# Fitting a minibinder to a Sel1-like repeat protein

How do you cover a protein surface where aromatic rings sit among small polar groups and charges? The rings call for nonpolar company, while polar groups stripped of water need new partners. That was the problem posed by a largely helical site on a Sel1-like repeat protein from Mameliella.

The target sequence: MYENGLGVEQSDTLAARWYRKAADQGHASAQNSLGVMYIRGRGVAQSDKLATQWYRKSADQGYRYAQYSLGVMYEEGRGVPASPAEAARLYVEGLKLGDDWAVERDVSDWDQATARAMQEKLKKRDLYDGPVDGQIGPDSRDAMRALLPN

The starting minibinder, 92 residues long: DMIEMVKSILAQLEDMEKKSQDPKLKKRIRKLKKQLKKLLKLAKKNKAAGPGEGSKKTEKILEKILEKLIEEFADITHEFDNEMAKIARRNQ

Backbone model:
Amino acid sequence: MYENGLGVEQSDTLAARWYRKAADQGHASAQNSLGVMYIRGRGVAQSDKLATQWYRKSADQGYRYAQYSLGVMYEEGRGVPASPAEAARLYVEGLKLGDDWAVERDVSDWDQATARAMQEKLKKRDLYDGPVDGQIGPDSRDAMRALLPN
Amino acid sequence: DMIEMVKSILAQLEDMEKKSQDPKLKKRIRKLKKQLKKLLKLAKKNKAAGPGEGSKKTEKILEKILEKLIEEFADITHEFDNEMAKIARRNQ
């Protein structure tokens, strides 16, 4: 993620205001960007709850990067109660939209309950026949790749 | 201020264009830069004309255009961040 690129407080404040204007008009990429600004407290007071609300609006419109953004909030219990099942569902949606973040993700970064939930979803789809052990190895990654569009 | 925001976006796009190795993304960046440079010229011309009802109406039109361009900028930024993350992992 680009670090907003501004580096100064006044620029962050101006950026947040303009992202808010675009987000209020229903622009999904801007909604996701505004969520990021709330996560980082850049140009706005930090708020996991507001970030999650904006991510959800973006994800509901099918913006692919918002799927993983919202998924991480559910994995970590930020702005919403933690839900490994909901996080995994959103990661599956992101993959189906062409976002390969979950495939590229470092195995050590996975919350174990979420990794297991992901393996369960892949298993239910007949894409993965290994153990539900939270170890996102090559078989799990191959299963996730099968969800990516051609 | 709209003028300041456009200048900031142009600076960020120039940096992204230099760093990106994706020809398709570079093309999107160049197109957006052209649109923003045109918007910047119109915004400066409108400001130089001074305050008035016509100037205020023009400003609102230009702001709506910028809101749409910010959407494209936001998407370009997400694509660029994804590209940079992949490059960083490949260098591991």

Nobody measured binding here; every structure and outcome came from a computational prediction. Each candidate was made from the current lead, the best design up to that point, and compared with it. The binder met the target through helices 1 and 3.

## Candidate 1: D15->E/E79->A

Binder D15, on helix 1, only grazed target Y2. Binder E79, on helix 3, formed a salt bridge with target R64 and a hydrogen bond with Y65.

The predicted effect of the pair was much weaker binding, with no reliable pose. Losing the carboxylate at 79 seemed the likelier cause, though neither mutation was tested alone.

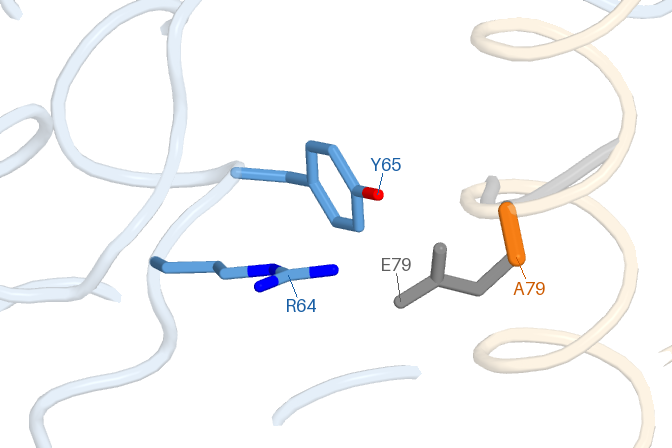
E79->A beside target R64 and Y65, overlaid on the earlier pose, with the old side chain gray, the new one orange and target residues blue. In every panel, a dashed line is a polar contact in that particular model; some don't hold up in repeat predictions, and the text doesn't count them.

## Candidate 2: D81->F

Binder D81, on helix 3, rested against target Y2.

As a result of D81->F, predicted affinity was gained, and this became the current lead. Yet the phenylalanine made no consistent contact with the target, so the contacts did not explain the gain.

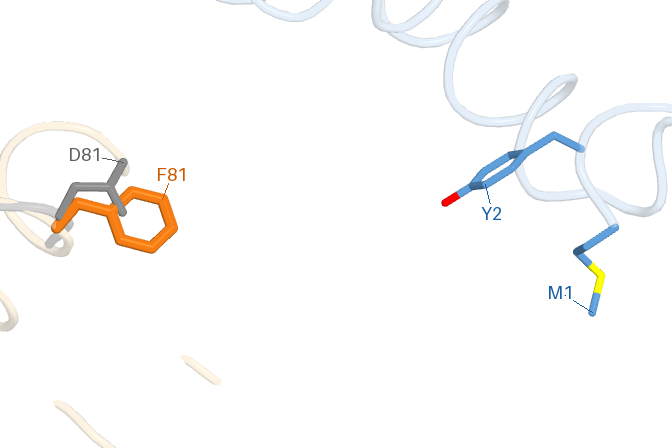
D81->F with target M1 and Y2.

## Candidate 3: E53->S

Binder E53, on helix 3, had no lasting contact with the target.

With serine there, the binder was expected to bind about equally well, and the current lead stayed. Serine found no partner either, presumably because the position lay outside the interface.

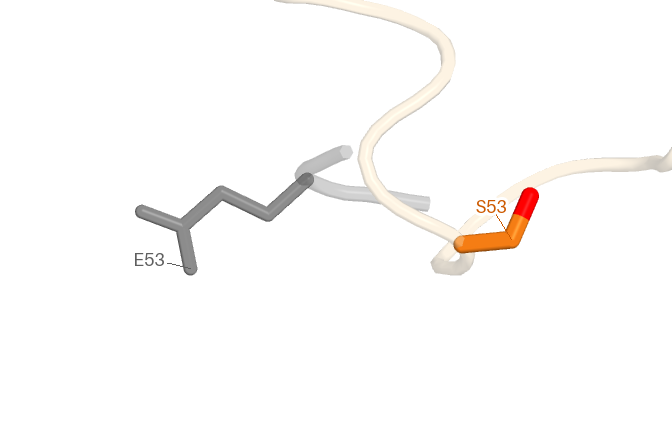
E53->S, with the old binder overlaid on the new pose and no target residue near enough to draw.

## Candidate 4: H78->Y

Binder H78, on helix 3, hydrogen-bonded to target N32 and S33 and nestled against Y63 and Y65.

The modelled effect of H78->Y was that binding got far weaker. No convincing complex emerged. The longer tyrosine probably could not reproduce the hydrogen-bond geometry of the compact imidazole.

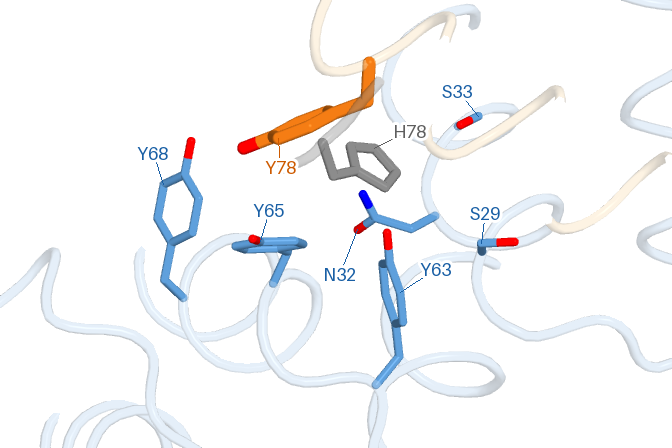
H78->Y among target S29, N32, S33, Y63, Y65 and Y68.

## Candidate 5: M2->V

Binder M2, at the start of helix 1, leaned on target W18.

Computed affinity was essentially neither gained nor lost through M2->V, so methionine remained. Valine still reached W18, suggesting that a smaller nonpolar group could do the same job.

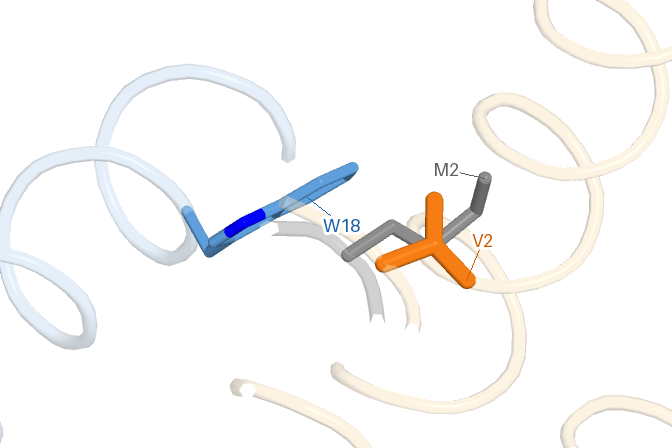
M2->V next to target W18.

## Candidate 6: E63->A

Binder E63 lay against target W18 from helix 3.

Trimmed to alanine there, the binder was predicted to bind about as well, and the mutation was not kept. Alanine also touched the ring, so the carboxylate apparently added little.

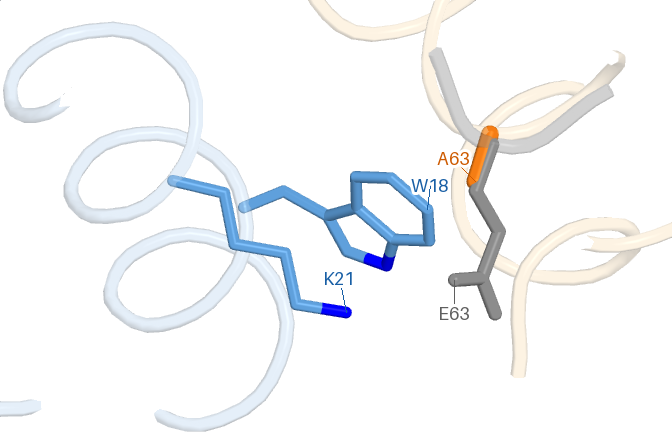
E63->A with target W18 and K21.

## Candidate 7: M5->I

Binder M5, on helix 1, spanned target L14, A15 and W18.

The expected effect of M5->I was weaker binding. Isoleucine kept L14 and W18 but lost A15, and binder M2 came off W18. A beta-branched side chain may have followed this surface less closely than flexible methionine.

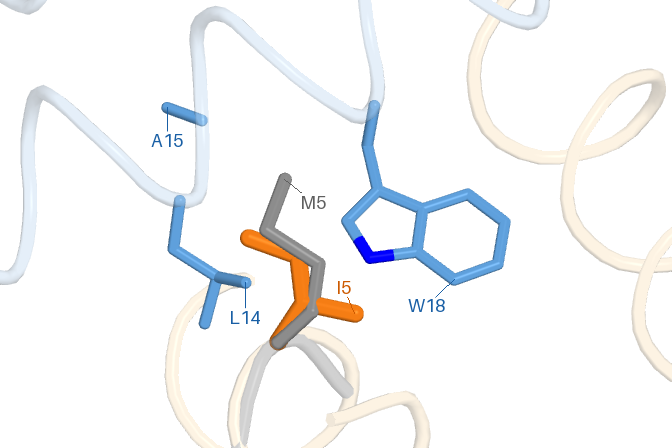
M5->I against target L14, A15 and W18.

## Candidate 8: E67->D

Binder E67, on helix 3, ran alongside target W18 and K21.

As a result of E67->D, a great deal of predicted affinity was lost, and the binder could not be placed reliably. Aspartate kept the charge with one methylene fewer, which suggested that the side chain's hydrocarbon portion mattered.

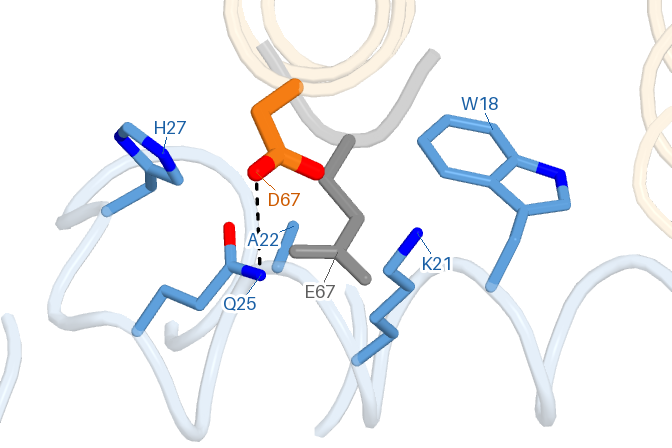
E67->D near target W18, K21, A22, Q25 and H27.

## Candidate 9: K86->N

Binder K86, late in helix 3, formed a salt bridge with target D100.

Given asparagine instead, the binder was predicted to bind far worse, and its pose became uncertain. A short, neutral amide presumably could not replace lysine's reach and positive charge.

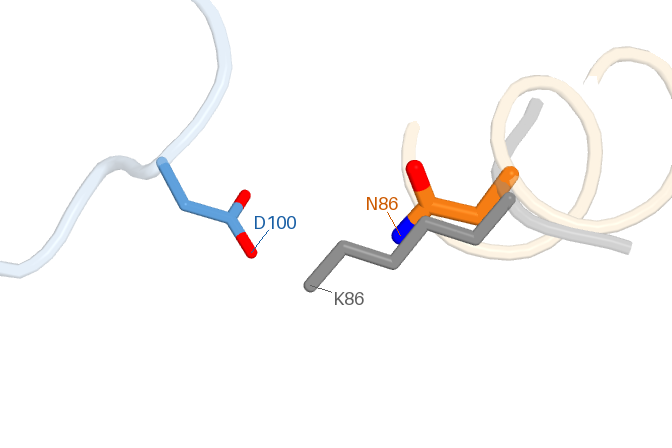
K86->N with target D100, the variant overlaid on the earlier pose.

## Candidate 10: L66->Y/H78->N

On helix 3, binder L66 touched target W18, while binder H78 hydrogen-bonded to target N32 and S33.

The computed effect of the pair was much weaker binding. Binder Y66 still met W18, and N78 hydrogen-bonded to target N32, S33, Y63 and the S29 backbone. But the pose moved, and despite new contacts elsewhere, binder M2, E63 and E67 all left W18. Uncovering that ring may have outweighed the added bonds, though neither mutation could be blamed alone.

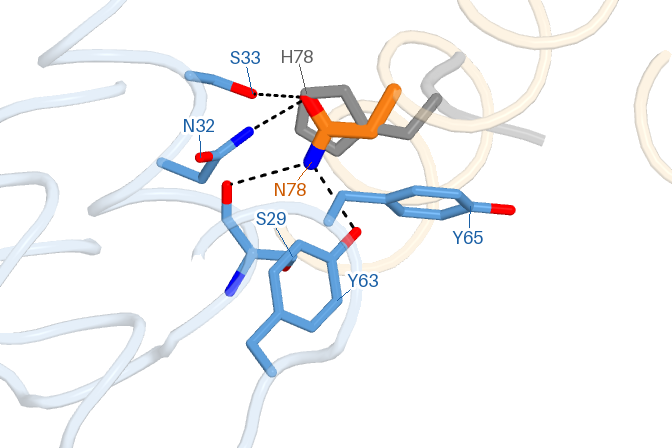
H78->N among target S29, N32, S33, Y63 and Y65.

## Candidate 11: E67->I

The current lead still carried only D81->F, with binder E67 against target W18 and K21.

Through E67->I, predicted affinity was gained, and this candidate became the current lead. Isoleucine kept both contacts and added target A22 and Q25. Nearby, the hydrogen bonds from binder E71 and H78 to target S29 rearranged. Taken with the aspartate result, this suggested a preference for nonpolar surface at 67.

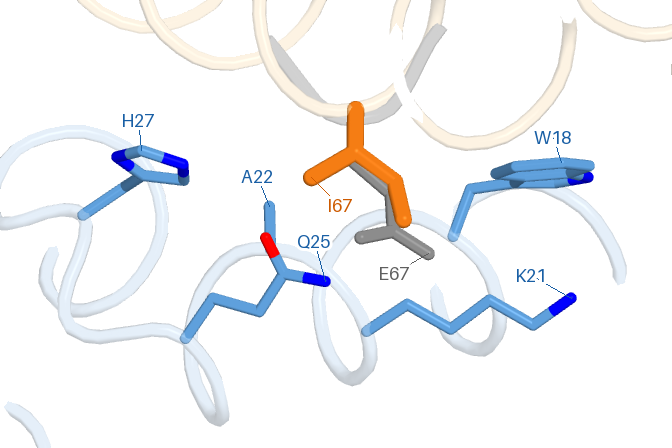
E67->I near target W18, K21, A22, Q25 and H27.

## Candidate 12: E71->F

Binder E71, on helix 3, touched and hydrogen-bonded to target H27, while its backbone bonded to target S29.

With phenylalanine there, the binder was expected to bind far worse. The H27 packing and the backbone bond survived, but the hydrogen bond to H27 did not. The rigid ring may have been too bulky for this spot.

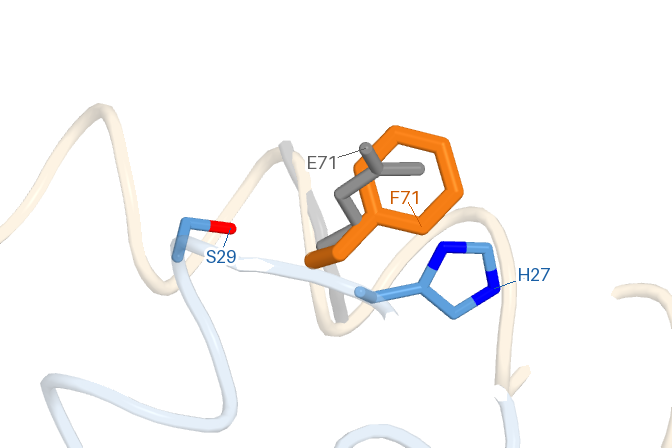
E71->F beside target H27 and S29.

## Candidate 13: E4->R/M5->L

On helix 1, binder E4 rested on target L14, and binder M5 on L14, A15 and W18.

The predicted effect was that binding got weaker. Arginine only brushed L14, while leucine retained all of methionine's partners. A poorer fit for a branched residue would have echoed M5->I, but the contacts did not settle which mutation was responsible.

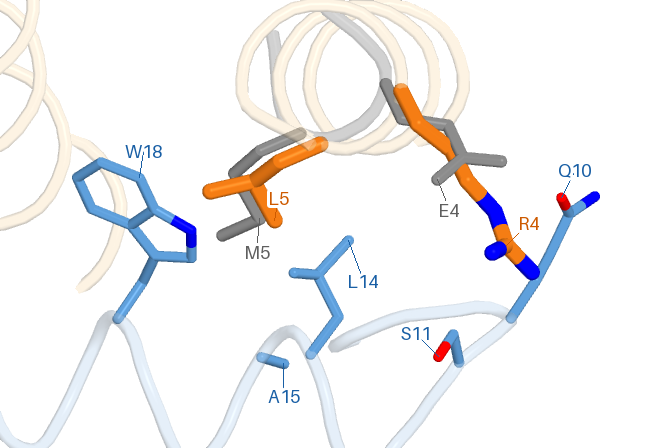
E4->R/M5->L with target Q10, S11, L14, A15 and W18.

## Candidate 14: I70->V/E71->A

Binder I70, on helix 3, sat against target W18 and Y19, and neighbouring E71 hydrogen-bonded to target H27.

As a result of the pair, modelled affinity was gained, and both mutations entered the current lead. Valine kept both rings, and alanine kept the H27 packing and the backbone bond to target S29. The hydrogen bond to H27 thus looked dispensable. Smaller side chains may have let the helix seat more comfortably, although neither could take the credit alone.

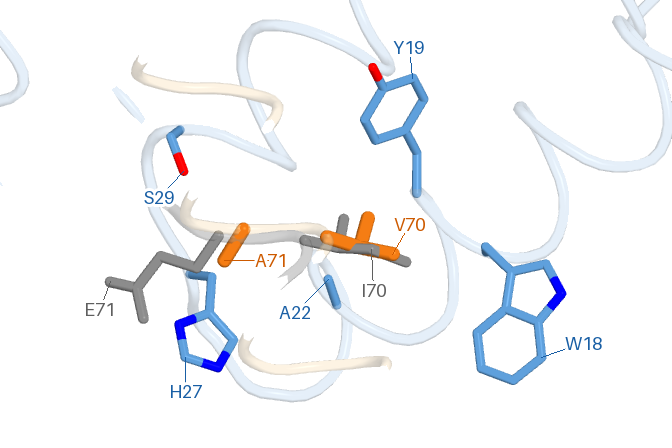
I70->V/E71->A with target W18, Y19, A22, H27 and S29.

## Candidate 15: E4->R/S8->Q

On helix 1 of the current lead, E4 and S8 made only glancing contact with target L14 and S11, respectively.

With both mutations, the binder was predicted to bind about equally well, and neither was retained. Arginine skimmed target Q10 and L14, while glutamine hydrogen-bonded to the side chain and backbone of S11. Those bonds perhaps only replaced bonds to water.

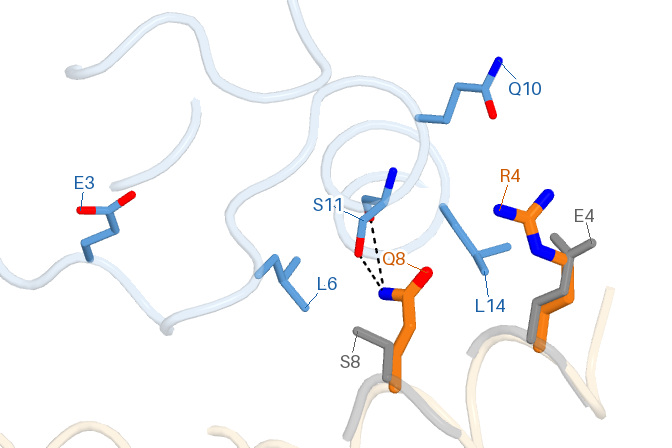
E4->R/S8->Q near target E3, L6, Q10, S11 and L14.

## Candidate 16: F81->D

Binder F81 by now lay against target Y2, and this mutation restored the original aspartate.

The expected effect was binding neither clearly stronger nor weaker, so phenylalanine stayed. Aspartate scarcely reached Y2. The earlier advantage of phenylalanine may therefore have depended on the rest of the interface.

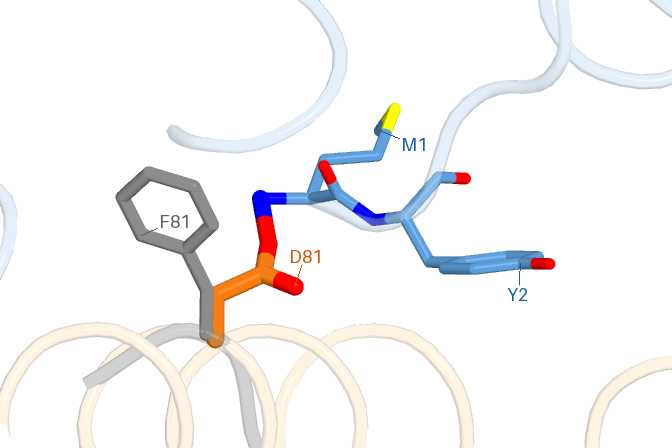
F81->D with target M1 and Y2.

## Candidate 17: A71->L

Binder A71 touched target H27, with its backbone bonded to target S29.

As a result of A71->L, much of the predicted affinity was lost, and no dependable pose remained. Like phenylalanine, leucine probably brought too much nonpolar bulk to a place where flexible, polar glutamate had been tolerated.

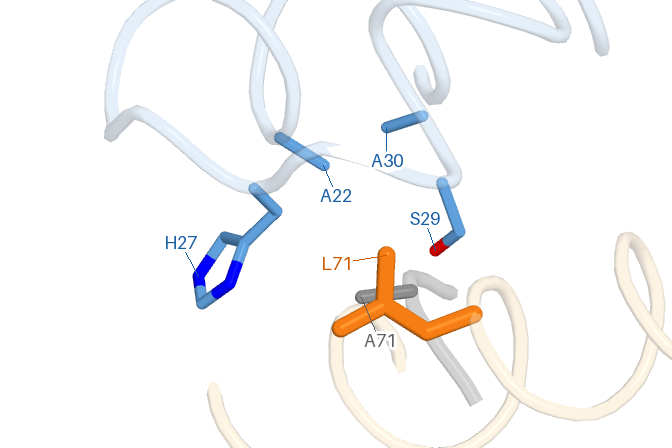
A71->L among target A22, H27, S29 and A30.

## The final design and what this target wanted

Candidate 14 was the best overall. It carried E67->I/I70->V/E71->A/D81->F and was predicted to bind far better than the start, with a confidently modelled interface.

Its sequence: DMIEMVKSILAQLEDMEKKSQDPKLKKRIRKLKKQLKKLLKLAKKNKAAGPGEGSKKTEKILEKILIKLVAEFADITHEFFNEMAKIARRNQ

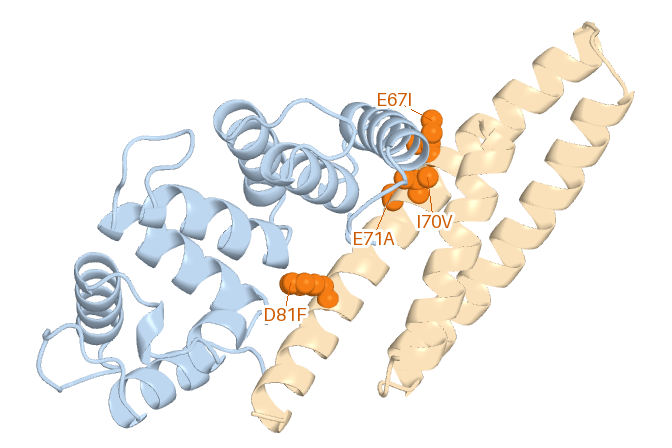
The whole final complex, with the target pale blue, the binder pale orange and side chains that differ from the start as orange spheres.

The predictions favored a nonpolar cover over target W18 and Y19, supplied by binder M5, L66, I67, V70 and F73. They preferred isoleucine to an acid at 67 and flexible methionine at 5. Beside target H27, they favored a small alanine at 71, at least together with valine at 70.

Farther along helix 3, they favored keeping matched polar partners: binder H78 for target N32 and S33, binder K86 for target D100, and probably binder E79 for target R64 and Y65. Binder positions 2, 53 and 63 tolerated the changes tried, and phenylalanine at 81 helped in only one setting.

What the predictions advised against was a short acid at 67, bulky hydrophobic residues at 71, probably branching at 5, and giving up the histidine at 78 or the positive charge at 86.